# Fitting an antibody to an acidic, partly hydrophobic DUF1934 surface

The chemical problem at this site on a Bacillota DUF1934 domain-containing protein is that exposed hydrophobic side chains lie among carboxylates. A binder has to cover the former without burying the latter unpartnered.

Target: MNNIKMKITTVQTVDDAGNEDIIELVTEASMEHEHDYIIVNYDESDITESKGTRTRLKIYKDRLIVTKVGTLSSRMEFEENKSYSNLYTTPYGNFDLNFNTIAYKNGLDEHGKGTISIEYRIIFSGSEESYNKMIIDIF

Starting antibody Fv: VH: QVQLVQSGAEVKKPGSSVKVSCKASGGPFLLNAYSWVRQAPGQGLEWMGRIYVMFGFANYAQKFQGRVTITADKSTSTAYMELSSLRSEDTAVYYCARGWDMVLKYIGLFKYWGQGTLVTVSS VL: DIQMTQSPSSVSASVGDRVTITCRASQGIGKALAWYQQTPGKAPKLLIYAASMLQSGVPSRFSGSGSGTDFTLTISSLQPEDFATYYCQQFYDPPFTFGPGTKVDIK

This is the structural model for those sequences.
């Protein structure tokens, strides 16, 4: 189990003109190599809805599974050209989000360093959706 | 761009109520939490409360509990703050604000702000 | 309630100066701290979130550090547009309280 540095950048398209909202997370994490995937674990920032939440990434060549456990609980699955329904459990209630993955690229080297990129849509309440890119840099 | 557009300035008498609107555009309205923050003339910033749109759940600072009501209308993408039993010390600029959404995180800080609504309470 | 304090309450500085503003929380808040800039007549603008993360579009001369109870905002080389009031804000537990502000004035 190795300590690593990781940066997660999420870019959300917020209007029809293509303007973007960007959020970054820089964190230390632990990494474990498995036969078919890499496990990355990190703690969330100290924020009200995320306090005591731990996040695990299972990074496959062709998909990513993100699991959150704690005050926020969820499972998100990203696999190119697939849609998954994901339950979010919060202190204030539960809701379902559908994640439609447009593209998944795993650019990690044999040591688990490099960049993963995911393009996806989030669909909720029938017609509301957002377009997102997530970029995970492992150093 | 994300925009938060608030209703116009109001002049109110003590004892009355005011309801300020905040029309949101950009990003998914349902996934956001909207806060109201006020600033009395020459003073600092004071958080009043927030609403989680998805759940219709609001919580309030103790100071305003019983006088403030925060609501949201999903069909118009508009958040509202109503403050009752107005006093002269409620004279302030009232801002609506939000952070990132519940999926992106940081809904307890304020990336996006409305332009502010001046509420003047005078006899 | 988590109380936030700031020091100094004001500072006079010249363009090009390094300015340091401190913020203290009444209890540990981890890294759940944001910094805002406000010019007169305008809404606050987010500069830094999670104690040290620079908001998109904010110049790199701004930086934040700290965790727990003690936090610092630094402007490495003050520019004319930086004369404003700066607020820290904790987002650890509601009510989400702000510091009293630090006014940065031209010397």
């Amino acid at each position: 189990m190795n300590n690593i540095k990781m940066k997660i950048t999420t870019v959300q398209t917020v209007d029809d003109a293509g303007n973007e909202d960007i959020i970054e997370l820089v964190t230390e994490a632990s990494m474990e190599h498995e036969h078919d995937y890499i496990i990355v674990n990190y703690d969330e920032s100290d924020i009200t809805e995320s306090k005591g939440t731990r996040t695990r990434l299972k990074i496959y060549k062709d998909r990513l599974i993100v699991t959150k456990v704690g005050t926020l609980s969820s499972r998100m699955e990203f696999e190119e050209n697939k849609s998954y329904s994901n339950l979010y459990t919060t202190p204030y209630g539960n809701f379902d989000l559908n994640f439609n993955t447009i593209a998944y690229k795993n650019g990690l080297d044999e040591h688990g360093k490099g960049t993963i990129s995911i393009e996806y849509r989030i669909i909720f309440s029938g017609s509301e959706e957002s377009y997102n890119k997530m970029i995970i840099d492992i150093f | 761009q994300v925009q938060l557009v608030q209703s116009g300035a109001e002049v109110k008498k003590p004892g009355s109520s005011v309801k300020v609107s905040c029309k949101a555009s950009g990003g998914p309205f349902l996934l956001n939490a909207y806060s109201w923050v006020r600033q009395a003339p020459g003073q600092g910033l004071e958080w009043m409360g927030r609403i989680y749109v998805m759940f219709g759940f609001a919580n309030y600072a103790q100071k305003f509990q019983g006088r403030v009501t925060i609501t949201a209308d999903k069909s118009t993408s508009t958040a509202y703050m109503e403050l009752s039993s107005l006093r002269s010390e409620d004279t302030a600029v009232y801002y609506c604000a939000r952070g990132w959404d519940m999926v992106l995180k940081y809904i307890g800080l304020f990336k996006y702000w409305g332009q502010g609504t001046l509420v003047t309470v005078s006899s | 309630d988590i109380q936030m304090t700031q020091s100094p309450s004001s500072v006079s500085a010249s363009v090009g100066d390094r300015v340091t503003i401190t913020c203290r929380a009444s209890q540990g808040i981890g890294k759940a701290l944001a910094w805002y800039q406000q010019t007169p007549g305008k809404a606050p603008k987010l500069l830094i979130y999670a104690a040290s993360m620079l908001q998109s579009g904010v110049p790199s001369r701004f930086s934040g550090s700290g965790s727990g109870t003690d936090f610092t905002l630094t402007i490495s080389s003050l520019q004319p547009e930086d004369f404003a009031t700066y607020y820290c804000q904790q987002f650890y537990d509601p009510p989400f309280t702000f510091g009293p502000g630090t006014k940065v004035d031209i010397k």

All structures and effects here came from computation rather than experiment. Numbering is sequential along each chain. Antibody residues are marked heavy or light, and unmarked residues are the target's. Each round was built on the reference, the best design so far.

## The central loops and their surroundings

Per the model, round 1, heavy Y52F + heavy L104F + light G30K, probably left recognition intact. Heavy F52 still lay against Y92, while heavy F104 traded T10, Q12 and I23 for T90. Light K30 hydrogen-bonded to S45 and packed against D46, so gains and losses may have cancelled.

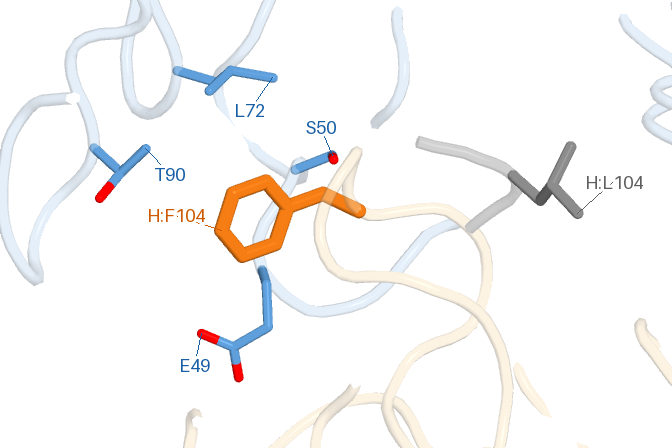
Heavy L104F near target E49 and T90, with the old binder overlaid on the new pose (old side chain gray, new orange, target blue). In every panel, a dashed line is a polar contact in that particular model; the discussion ignores those that don't recur across predictions.

In round 2, light K31L + light S56Y moved predicted binding neither up nor down. Both positions had only grazed the target. Light L31 now made a backbone hydrogen bond with D46 and light Y56 covered I22, but light Y92 lost its bond to T48.

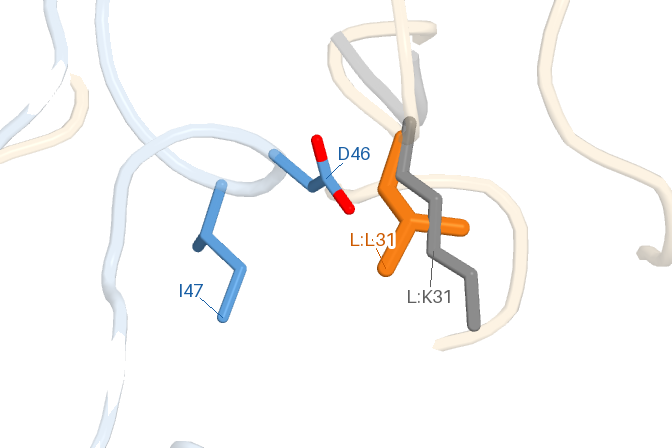
Light K31L beside target D46 and I47.

Round 3's binder, with heavy N59W + heavy Y112K + light F91I, was predicted to underperform the reference badly. Heavy Y112 had packed against and hydrogen-bonded to D21; lysine did neither, despite its complementary charge. Light I91 lost the phenylalanine's hold on I47 and T48, and heavy W59 found no stable partner.

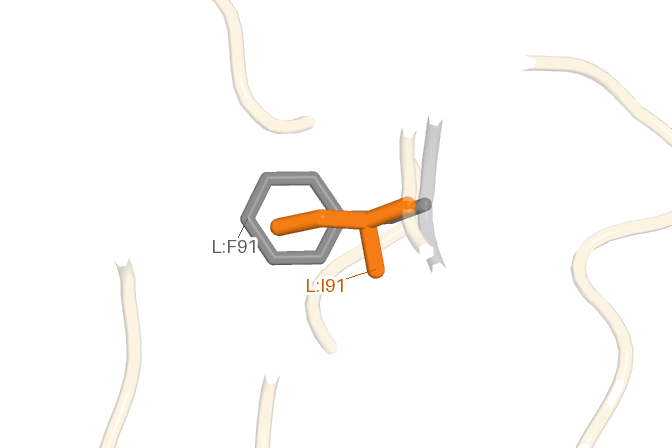
Light F91I, with the old binder overlaid on the new pose and no target residue near enough to draw.

Computationally, round 4's heavy R50L + heavy I107R + light Y49G bound far less favorably than the reference. Heavy R107 formed a salt bridge with E49, but heavy L50 lost its marginal contacts, and light G49 gave up the tyrosine's I23 packing and hydrogen bond to the E24 backbone. The pose shifted, and heavy W100 lost its bond to D21.

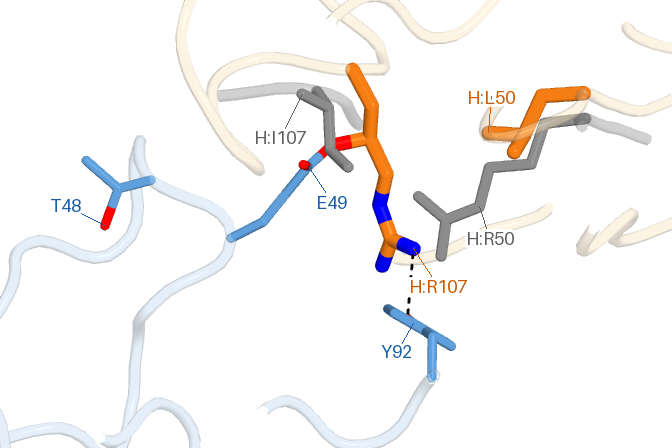
Heavy I107R and heavy R50L with target T48, E49 and Y92.

Introducing heavy R50S + heavy F55E + light S56A in round 5 decreased predicted affinity. The other two positions had contributed little contact, but heavy F55 had covered Y92 through F95, and glutamate scarcely reached that patch. Exchanging an aromatic ring for a carboxylate there was the likeliest cost.

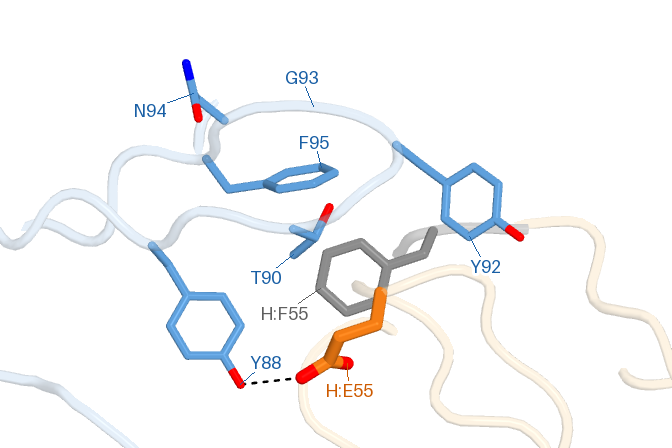
Heavy F55E near target Y92, G93, N94 and F95.

## Heavy CDR1 and the E24 strand

Honestly, round 6's heavy F29V + light M53T mutant looked like a wash in the model. Heavy V29 gained a backbone hydrogen bond to E128, while the shorter light T53 surrendered methionine's packing on E24 and V26.

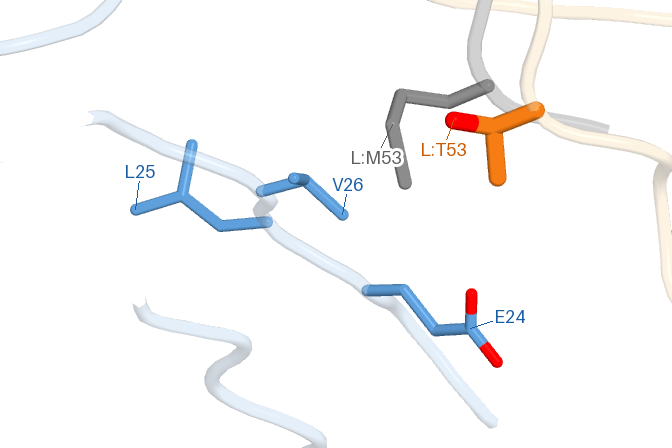
Light M53T beside target E24, L25 and V26.

Per the model, round 7, heavy P28I + light M53I, probably enhanced recognition. Proline had only brushed Q12 and E128, whereas heavy I28 packed against F124, E128 and E129. Light I53 kept E24 but released V26, and heavy D101 lost its bond to Q12. The added hydrophobic coverage was a plausible cause, though neither substitution was tested alone. Both entered the reference.

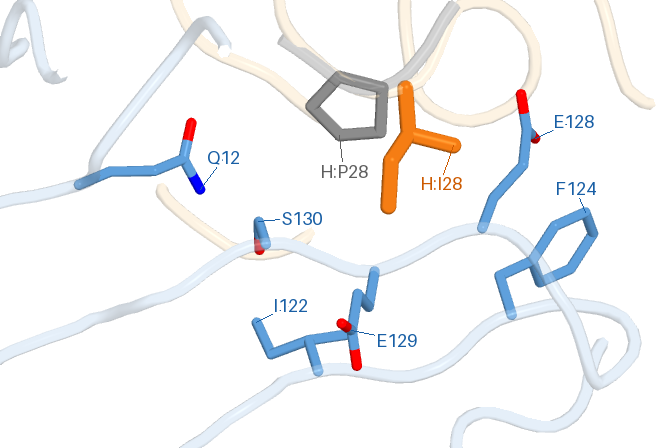
Heavy P28I near target F124, E128 and E129.

With heavy G27L + heavy F57M + heavy Y112K in round 8, predicted binding moved downward. Heavy L27 touched V14 but lost glycine's backbone hydrogen bond to it, perhaps because the loop needed glycine's flexibility. Heavy M57 still covered Y92, while heavy K112 again failed to engage D21.

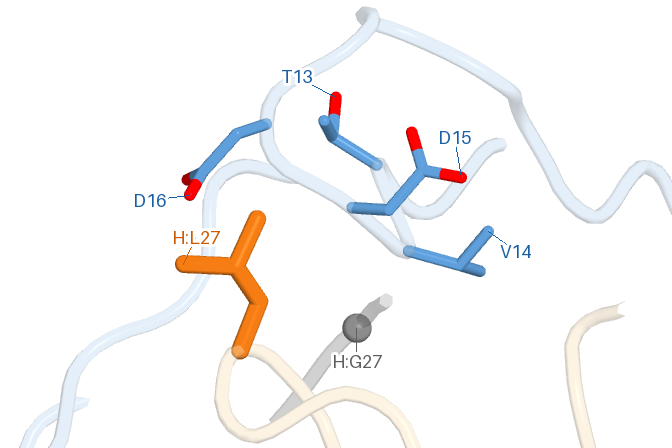
Heavy G27L near target V14 and D15, with the old binder overlaid on the new pose.

Round 9's binder, with heavy N59M + light Y49A, was expected to underperform the reference. Heavy M59 gained packing on Y92, but light A49 lacked the tyrosine's hydrogen bond to the E24 backbone. Heavy K111 also lost its D21 salt bridge, suggesting a looser grip along this strand.

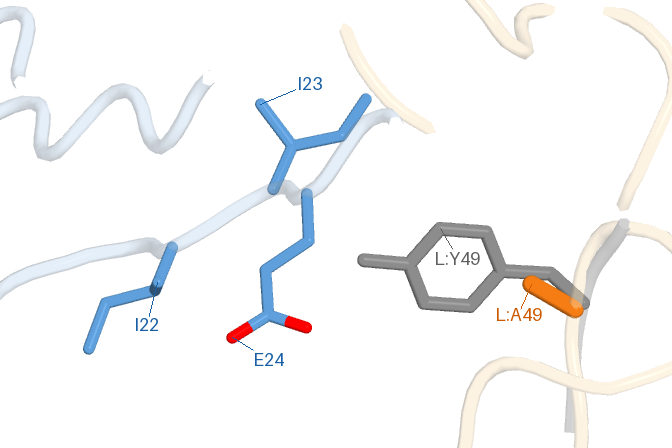
Light Y49A beside target I22, I23 and E24.

Computationally, round 10's heavy I28F + heavy Y106F + heavy Y112M bound much less favorably than the reference. Heavy F28 exchanged F124 for I122 and S130, and heavy F106 added L25 and T48 to its packing. However, heavy M112 abandoned D21, as did heavy W100's hydrogen bond. Broader packing apparently could not make up for those losses.

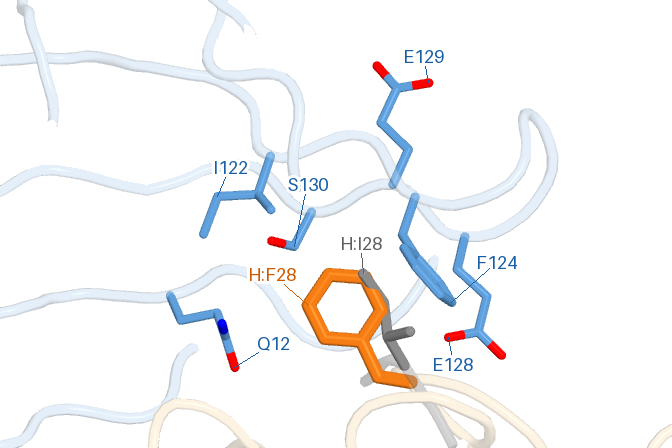
Heavy I28F among target I122, F124, E128 and S130.

## Heavy CDR2 and CDR3 along the hydrophobic face

Introducing heavy F57V + heavy D101F + heavy V103P in round 11 lowered predicted affinity. Heavy V57 retained Y92, heavy F101 merely skimmed F95 instead of Q12, and heavy P103 moved from L97 to Y88 and F95. Neighboring heavy L104 lost T10 and Q12, so proline or the new ring may have distorted the loop.

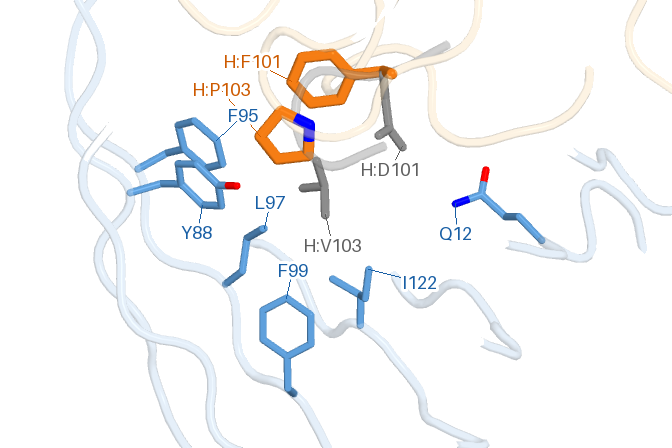
Heavy V103P and heavy D101F near target Q12, Y88, F95 and L97.

Round 12's heavy M54S + heavy Y106L + light F91Y mutant looked like a draw in the model. Heavy S54 kept F95 but lost F124, heavy L106 kept I23 while swapping I47 for T48, and light position 91 remained marginal. New hydrogen bonds from heavy W100 and heavy D101 may have compensated.

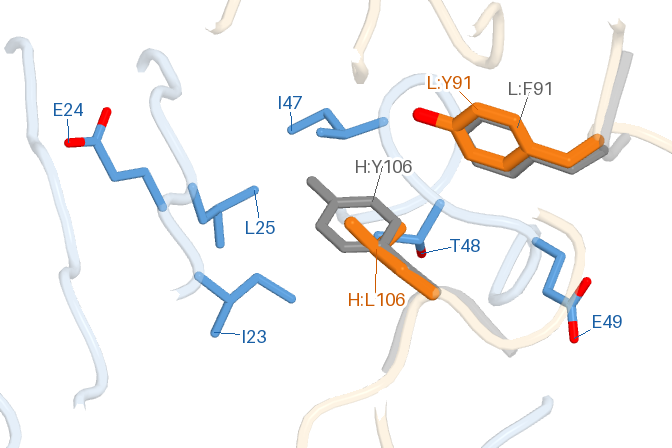
Heavy Y106L and light F91Y near target I23, I47 and T48.

Per the model, round 13, heavy M54I + heavy K105H + light S56Q, probably improved recognition. Heavy I54 preserved packing on F95 and F124. Heavy K105 had paired with E44 but sat near the like-charged K68; histidine gave up both and packed against L25, plausibly relieving repulsion. Light Q56 kept I22 contact and added a hydrogen bond to the E20 backbone. All three entered the reference, with their separate contributions unresolved.

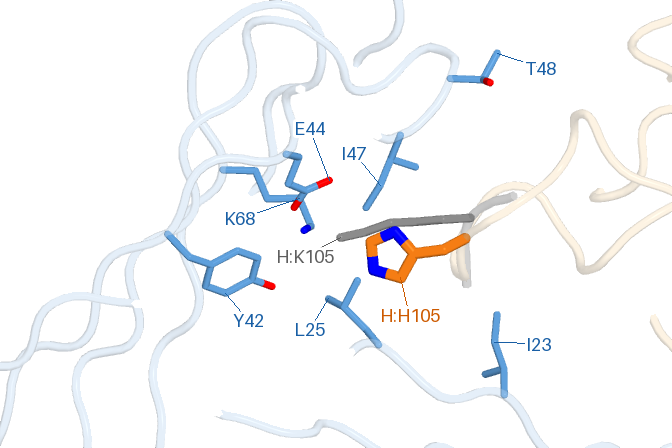
Heavy K105H among target L25, E44 and K68.

## The target's exposed backbone

After heavy G27D + light Y49L in round 14, predicted binding moved sharply downward. The hydrogen bonds these positions had made to the V14 and E24 backbones vanished, and neither replacement held a stable contact. Aspartate may also have been unwelcome near D15.

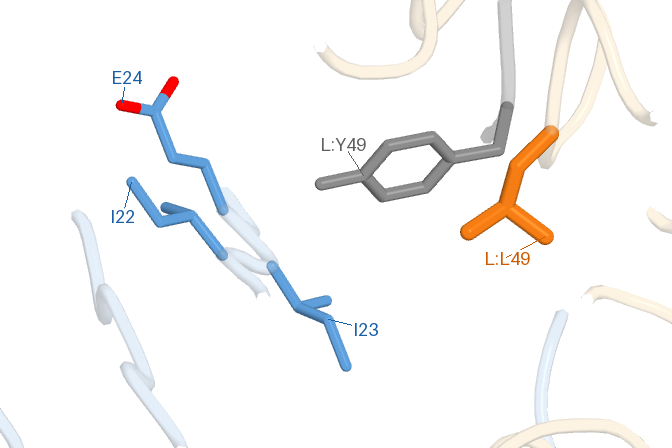
Light Y49L beside target I22, I23 and E24.

Round 15's binder, with heavy L31R + light Y49K + light Q56N, was predicted to trail the reference by far. Heavy R31 hydrogen-bonded to I122, E128 and S130 and kept F124, but left F95 and L97, while heavy G27 lost its V14 bond. Light K49 bonded to the I22 backbone instead of E24, and the shorter light N56 lost E20 and I22. The new polar contacts seemed a poor exchange.

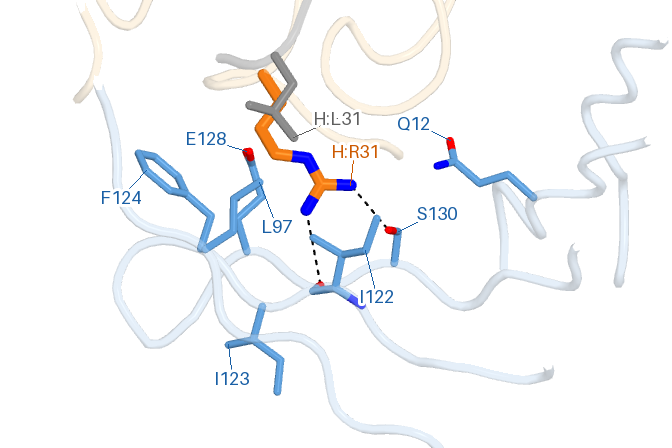
Heavy L31R near target L97, I122, F124 and S130.

## What this surface asks of a binder

The best predicted design was round 13's, combining heavy P28I + M54I + K105H with light M53I + S56Q.

Its sequence: VH: QVQLVQSGAEVKKPGSSVKVSCKASGGIFLLNAYSWVRQAPGQGLEWMGRIYVIFGFANYAQKFQGRVTITADKSTSTAYMELSSLRSEDTAVYYCARGWDMVLHYIGLFKYWGQGTLVTVSS VL: DIQMTQSPSSVSASVGDRVTITCRASQGIGKALAWYQQTPGKAPKLLIYAASILQQGVPSRFSGSGSGTDFTLTISSLQPEDFATYYCQQFYDPPFTFGPGTKVDIK

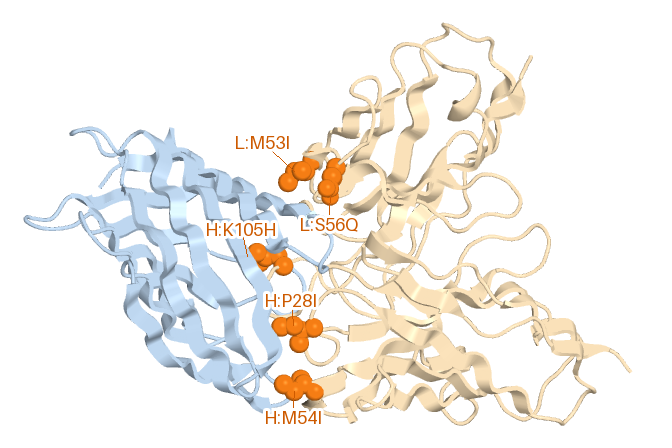
The final complex, with the target pale blue, the binder pale orange and side chains changed from the start as orange spheres.

Since substitutions always came in groups, these lessons are inferences. The predictions favored aliphatic side chains at heavy 28, 31 and 54 against the F95, L97 and F124 patch, and an aromatic ring at heavy 55 over Y92 through F95. They also favored histidine at heavy 105 against L25 and glutamine at light 56 reaching the E20 backbone.

Among the polar contacts, they favored keeping heavy G27 for the V14 backbone, light Y49 for the E24 backbone, and heavy W100, K111 and Y112 around D21. Every design that replaced heavy G27, heavy Y112 or light Y49 was predicted to bind worse. The moves to avoid were trading away those hydrogen bonds for extra packing, putting charge on the hydrophobic patch, and assuming that an acidic target would welcome lysine or arginine anywhere.